# Fitting a minibinder to a RimI-like acetylase

A binder at this site has to cover nonpolar side chains while accommodating the polar groups around them. The target, a ribosomal protein S18 acetylase RimI-like enzyme from Stappiaceae, presents leucines, valines and a phenylalanine alongside arginines and a glycine-rich loop. Burying hydrocarbon is generally rewarding, but stripping water from a charge or a backbone carbonyl is costly unless a new partner replaces it.

The structures and the direction of every binding change below were computed, with no measurement to confirm them.

Target sequence: MARPRIGSNRSPMRTMQVRQTRGQGGMEFYLRRLAEADLAVYKALRLEALRDHPDAFGTSFEEAVGLPDTVFEQQLRSNLILGGGFEEERFDAFAGFVVPPEEKVRHKGIIWGVYARPEVRRAGLAKALIQTIIDAVQGGIEQIQLSVGAGNGPAERLYRSLGFEPYGLEKNALKTGGRYIDEILMVLHMRQD

Starting binder, 63 residues: SAKERAKRYFFSFFPGPEFEKAIESAVKELMEKGLSEDEAWGAVFRFGAANPAAFEAELKKRM

Computed backbone of the complex, before any changes:
Amino acid sequence: MARPRIGSNRSPMRTMQVRQTRGQGGMEFYLRRLAEADLAVYKALRLEALRDHPDAFGTSFEEAVGLPDTVFEQQLRSNLILGGGFEEERFDAFAGFVVPPEEKVRHKGIIWGVYARPEVRRAGLAKALIQTIIDAVQGGIEQIQLSVGAGNGPAERLYRSLGFEPYGLEKNALKTGGRYIDEILMVLHMRQD
Amino acid sequence: SAKERAKRYFFSFFPGPEFEKAIESAVKELMEKGLSEDEAWGAVFRFGAANPAAFEAELKKRM
Repeated sequence: MARPRIGSNRSPMRTMQVRQTRGQGGMEFYLRRLAEADLAVYKALRLEALRDHPDAFGTSFEEAVGLPDTVFEQQLRSNLILGGGFEEERFDAFAGFVVPPEEKVRHKGIIWGVYARPEVRRAGLAKALIQTIIDAVQGGIEQIQLSVGAGNGPAERLYRSLGFEPYGLEKNALKTGGRYIDEILMVLHMRQD
Repeated sequence: SAKERAKRYFFSFFPGPEFEKAIESAVKELMEKGLSEDEAWGAVFRFGAANPAAFEAELKKRM
């Protein structure tokens, strides 16, 4: 099902072509930063993620669907949002990365919002997005942190394969639908020099 | 070097060579204010990584 192109002012954004050799031979992914001009596709993917995976994210779909576009624009302004897919300018996955602005914590980064459509999960697209972020910030960022729902084995295995290790468990990290979700706190310590 | 690390990050996610020249201009300005080259590249990296849209807007003024 084809989607119309969004926006007439598409930026000449740098597209990275990443080859993944896992599974059934090499796969090529097209990754690039999503900026404010990509609001429509970013918002659509973000809302899809929240709707389809309420246990994976701290923001509920019900909250997010009612938010003005400026909230999503602010996310694009203050974060590196990396989108990816099997064709240029078609995005089936994204990952967010933020560096806290405060001096004492600016050596750290946080990965958040990792989502890939079910159709593309086995292809390694989410891994490629995260690896691309890791490679790009190597040496400039000293650690990257993220959290993952306890019991989300596939996501935990993905992060471990990228070198993340657990450093804690946040009991009752999310409360949704009258129940609680614990989160595993994970860190990647970057090689320096 | 801080320069090599900063260029790797920006080359990955920001538009091509004209942005690179704008980044070098920003580094030169910081050095004129007294930072070493390594300090200036580090500061540009940290600002751009923490403030992608503001950094991109600032670079466009130099283009």

Initially, the binder's first helix laid Y9 against target A136 and V137, and F13 against a patch including target L80 and L82. Helix 3 covered target V99, G140 and I141, while helix 4 met target R77 through N79. Each round mutated the best binder so far, called the template, and was compared with it.

## Round 1: A53E

The calculation disfavored A53E, so the template stayed unchanged. In helix 4, A53 had rested against target R77, and their backbones shared a hydrogen bond. The mutant could not be placed reliably, leaving the cause uncertain. A long, charged side chain may fit poorly where two backbones approach so closely.

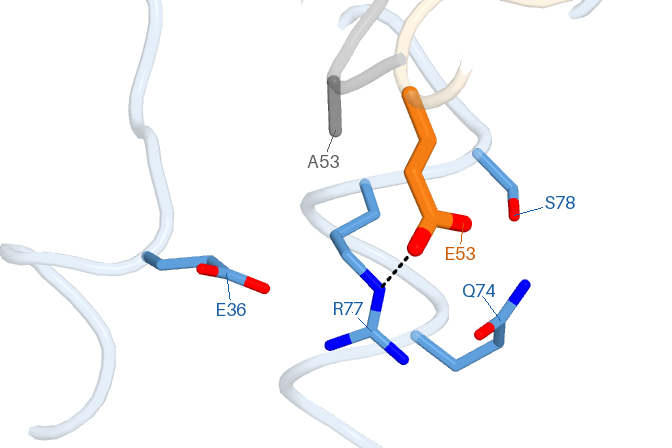
A53E, with the old side chain in gray, the new one in orange, and target E36, Q74, R77 and S78 in blue. Here and below, any dashes link polar atoms that lie close in one sampled model; some don't hold up in repeat predictions, and the text doesn't count them.

## Round 2: R46D

R46D made no appreciable difference to the calculation and was not kept. This helix 3 arginine had lain against target R106, which aspartate only grazed. Replacing like charges with opposite ones looks attractive, but the shorter reach may have cancelled any benefit.

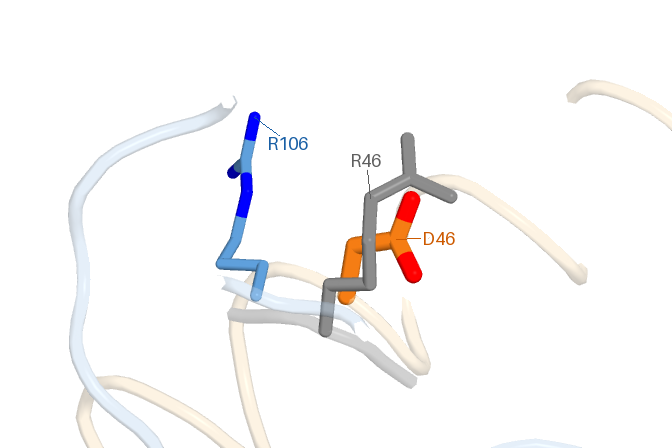
R46D beside target R106.

## Round 3: P15V

P15V was strongly favored by the calculation and entered the template. In the loop after helix 1, proline had contacted target M13, whereas valine only brushed target R14. Elsewhere, binder R8 gained a hydrogen bond to the backbone of target A136, and binder A50 reached target P101. Valine's own contacts do not explain the gain; releasing proline's backbone constraint may have let the binder settle differently.

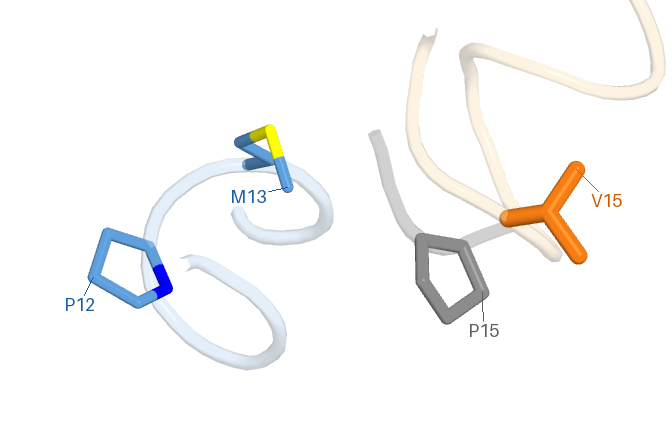
P15V near target P12 and M13.

## Round 4: S12L/F14Y/R46K

The combination S12L/F14Y/R46K was strongly disfavored and discarded. In the template, S12 on helix 1 had skimmed target R14 and M16, loop residue F14 had met target R33 and L80, and R46 had sat against the like-charged target R106. No dependable pose emerged for the mutant, and the loss cannot be assigned to any one mutation.

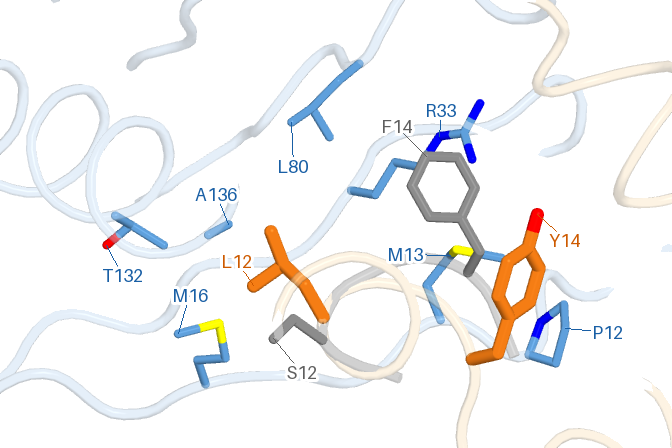
F14Y and S12L with target residues including M16, R33 and L80.

## Round 5: Y9F/V15P/A49I

The calculation favored Y9F/V15P/A49I, which became the template and restored the loop proline. Lacking tyrosine's hydroxyl, F9 kept target A136 and V137 and added L80. In helix 3, I49 exchanged alanine's contact with target V99 for F97, V137 and G140. P15 rested against target R14.

The pose shifted, bringing binder F11 and S12 onto target M16 and binder F45 onto target V137. Binder R5 and R8 lost hydrogen bonds to the target backbone. Broader nonpolar contact plausibly outweighed those losses, although no mutation can take individual credit.

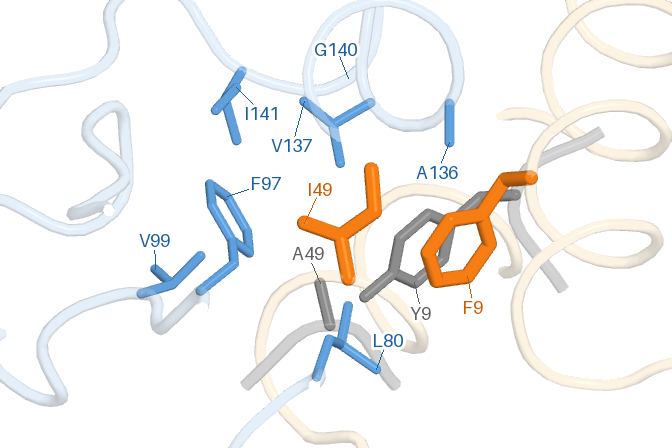
A49I and Y9F with target residues including L80, F97, A136 and V137.

## Round 6: F11K

F11K left the prediction about level and was not adopted. The helix 1 phenylalanine had leaned on target M16, which lysine scarcely reached. Tolerance of such a large chemical change suggests that the ring contributed little.

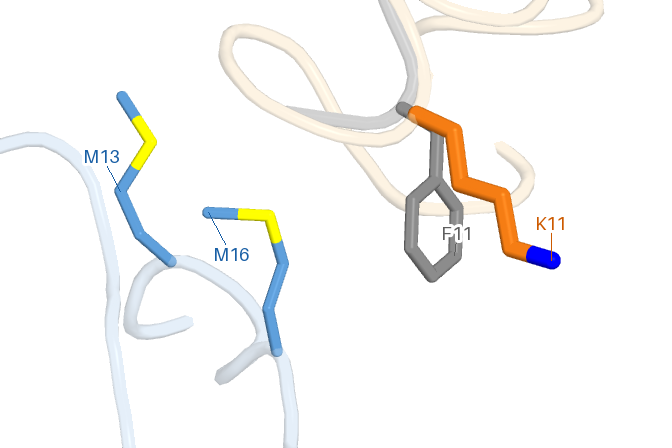
F11K near target M13 and M16.

## Round 7: F19R

F19R was favored by the calculation and carried forward. On helix 2, F19 had made no consistent target contact, and arginine only grazed target P12 and M13. Binder P15 gained contact with target M13, while target R33 lost its contact with binder F14 and its salt bridge to binder E56. These changes offer no clear explanation, though arginine may suit a partly exposed position better.

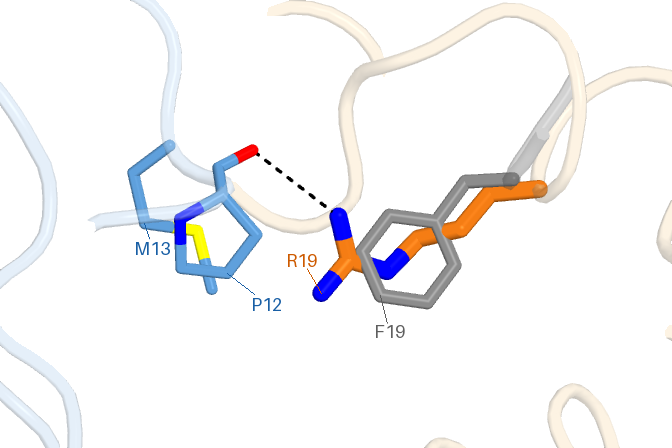
F19R alongside target P12 and M13.

## Round 8: F45T

The calculation disfavored F45T, and phenylalanine stayed. From helix 3, its ring had covered target V137, G139 and G140, whereas threonine found no lasting partner. Binder F9 also lost target V137, and new contacts from binder R8 and F14 evidently did not compensate. Glycines leave the backbone accessible to a flat ring, and threonine was probably too short to reach it.

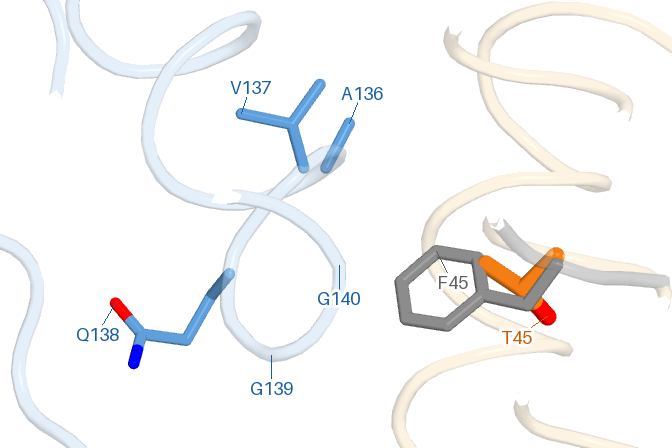
F45T beside target A136 through G140.

## Round 9: F45S

F45S was also disfavored and set aside. Serine kept none of the ring's steady contacts, while binder F9 lost target V137 and binder I49 lost target G140. The salt bridge between binder E56 and target R33 returned without rescuing the design. Both small, polar replacements thus suggested that F45 helped seat its neighbors as well as covering the loop.

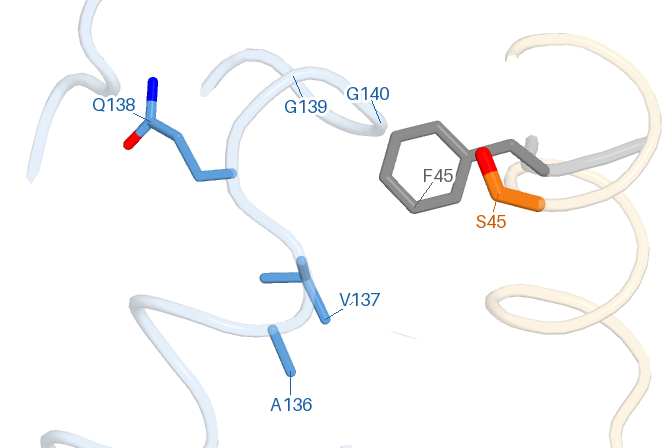
F45S with target residues including V137, G139 and G140.

## Round 10: P15W

P15W was strongly disfavored by the calculation, so proline remained. It had touched target M13 and R14, but tryptophan retained only R14. Binder R5, R8 and F14 gained interactions, so the contacts hardly account for so large a loss. Given valine's earlier result, this loop may accommodate a compact side chain more readily than a bulky one.

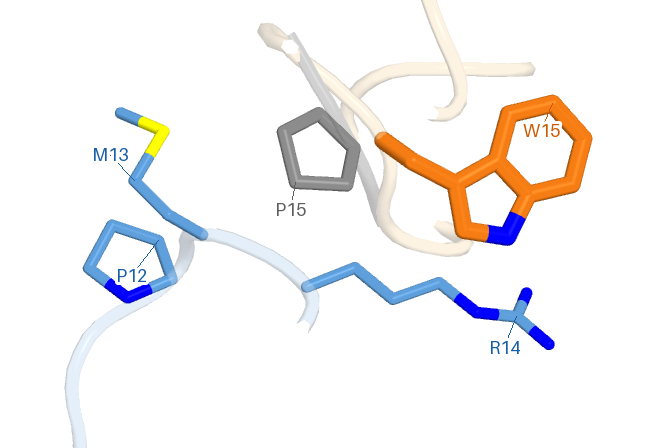
P15W near target P12, M13 and R14.

## Round 11: S12L

On its own, S12L was favored and joined the template. Serine had contacted target M16; leucine kept that contact and extended to target L82. Binder A50 also gained target R106. A larger nonpolar side chain probably covered the methionine and leucine better than a hydroxyl could. The same mutation had been in round 4's strongly disfavored combination, on an earlier template, showing how little a group's outcome says about each member.

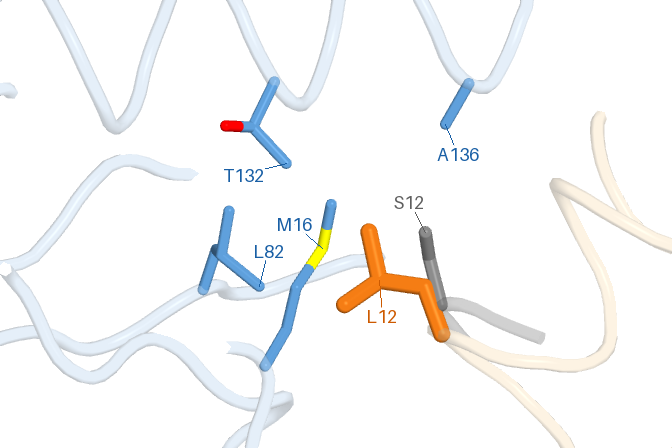
S12L among target M16, L82, T132 and A136.

## Round 12: F11L

The calculation was indifferent to F11L, and the template stood. Phenylalanine had been resting on target R14, while leucine made only glancing contact with target P12. Once again, the ring's contact appeared dispensable.

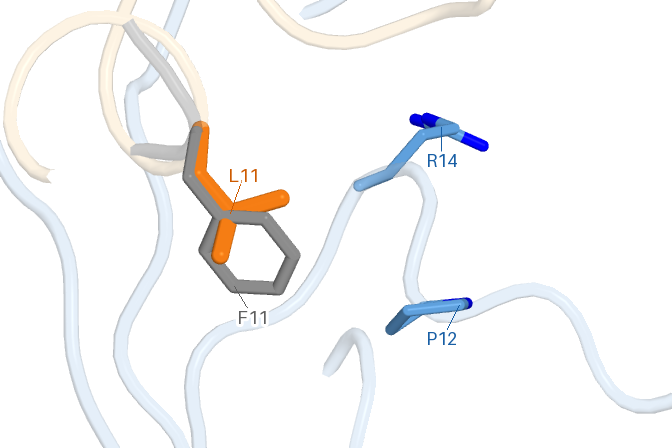
F11L with target P12 and R14.

## Round 13: L12R/F13Y/F14Y

L12R/F13Y/F14Y was heavily disfavored by the calculation and dropped. R12 held target M16 but lost L82. Y13 preserved phenylalanine's contacts and added target M16, while Y14 pressed more closely on target R33. Elsewhere, binder F9 lost target L80 and V137, and binder P52 lost target L80. Bringing a charge and a hydroxyl onto the nonpolar patch may have been costly, but the mutations' effects were not separated.

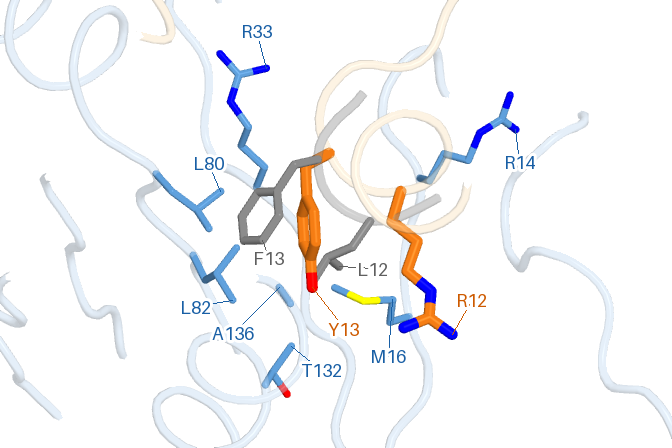
F13Y and L12R with target residues including M16, R33, L80 and L82.

## Round 14: P52A

P52A was neither favored nor disfavored, and proline was retained. In helix 4, it had spanned target S78, N79 and L80. Alanine kept only target L80, which binder F14 now also contacted. The contacts with the two polar residues apparently mattered little, or their loss was offset.

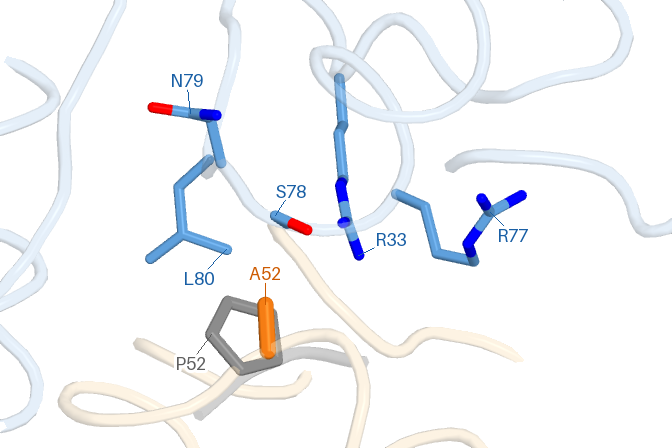
P52A near target residues including S78, N79 and L80.

## Round 15: F11E/F13L/R46Q

The calculation strongly disfavored F11E/F13L/R46Q, and none of its mutations was kept. E11 lost contact with target R14. L13 maintained its backbone hydrogen bond to target R33 and its contacts with L80, L82 and A136, but no longer lay against that arginine. Q46 hydrogen-bonded to the backbone of target G140, where R46 had simply rested.

Binder R8 gained hydrogen bonds too, yet binder L12, I49 and A50 lost target L82, F97 and R106, respectively. The added bonds seemingly could not repay looser packing, whichever mutations caused it.

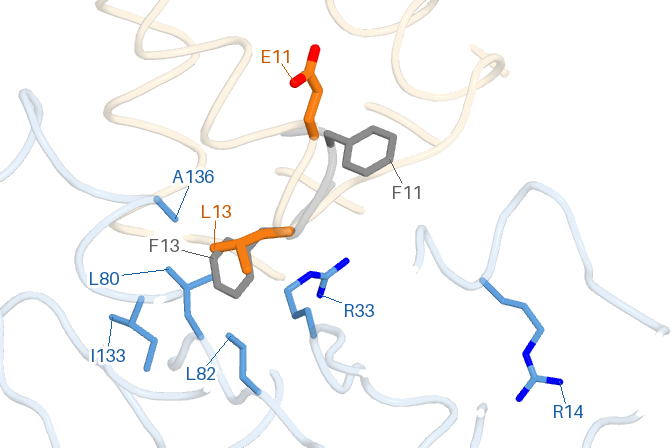
F13L and F11E with target residues including R14, R33, L80 and L82.

## Round 16: R5H

R5H came out about even in the calculation and was not retained. Early in helix 1, arginine had only skirted target A136, Q138 and G139. Histidine settled against the latter two and hydrogen-bonded to the backbone of target Q138. At the rim of an interface, such a bond may merely replace one to water.

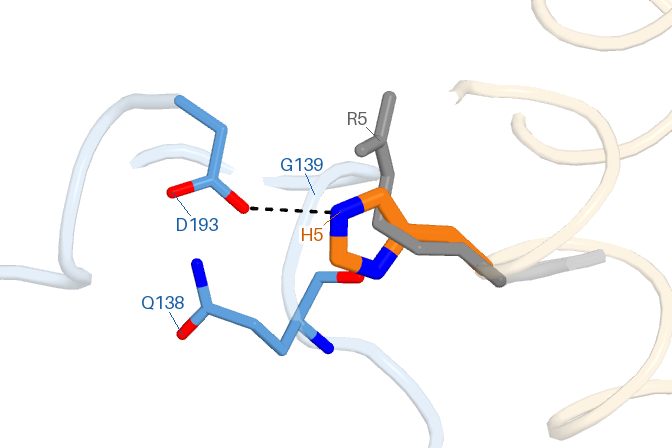
R5H beside target Q138, G139 and D193.

## Round 17: R5K

With R5K, predicted binding was essentially unchanged, and arginine stayed. Lysine preserved the charge and made similarly faint contacts, here with target Q138, G139 and D193. That fit a peripheral role for this position.

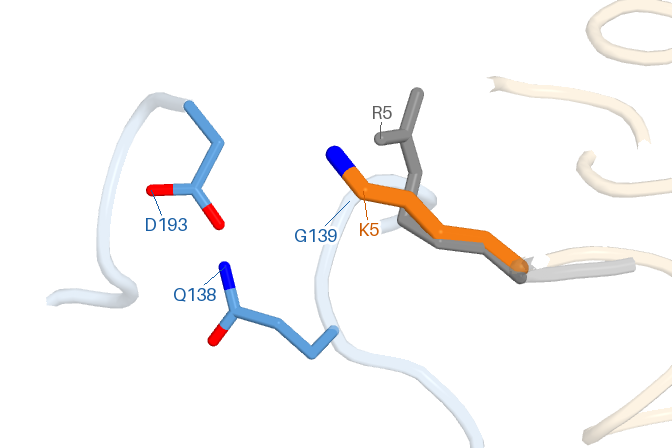
R5K near target Q138, G139 and D193.

## Round 18: F11H

The calculation showed no preference for or against F11H, leaving the template in place. Histidine lay against target R14 just as phenylalanine had. Together with lysine and leucine, it suggested that this position accepted quite varied chemistry.

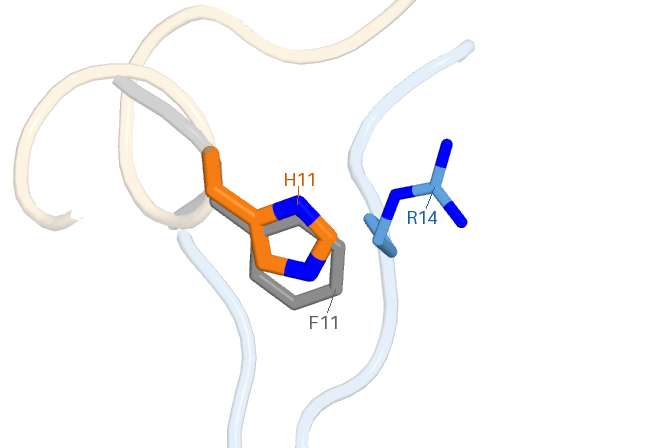
F11H next to target R14.

## What the target wants from a binder

The best design was the template established in round 11. It carried Y9F/S12L/F19R/A49I, had a confidently modelled interface, and was strongly favored over the start by the calculation.

Final sequence: SAKERAKRFFFLFFPGPEREKAIESAVKELMEKGLSEDEAWGAVFRFGIANPAAFEAELKKRM

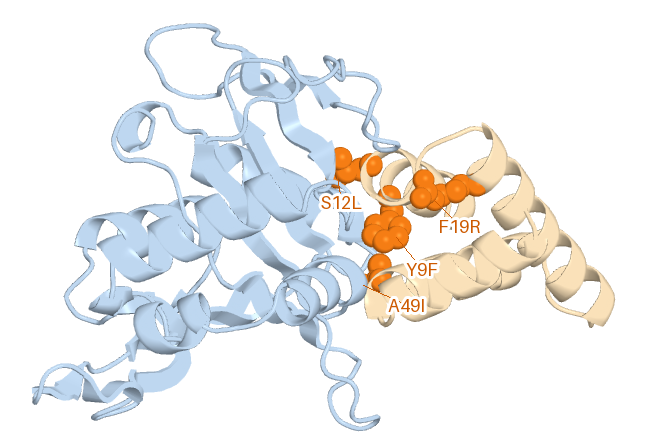
The final complex, with the target in pale blue, the binder in pale orange, and side chains that differ from the start as orange spheres.

The predictions favor a broad nonpolar face built from helices 1 and 3. On helix 1, F9, L12 and F13 together cover target M16, L80, L82, A136 and V137. On helix 3, F45 lies across target V137 through G140, while I49 reaches target F97. Single mutations support leucine at 12 and a large ring at 45; the evidence for F9, F13 and I49 comes from contacts and combined changes.

Around that face, the calculations prefer alanine to glutamate at binder position 53, where the backbones meet, and arginine to phenylalanine at 19. Position 15 appears to suit a compact residue: valine was strongly favored over proline, though never tried in the final background. Positions 5, 11, 46 and 52 tolerated every single substitution tested.

The predictions argue against small polar residues at binder position 45, tryptophan at 15 and, less certainly, polar groups at 12 and 13. They favor keeping the nonpolar patch closely covered over adding hydrogen bonds or salt bridges around its edge.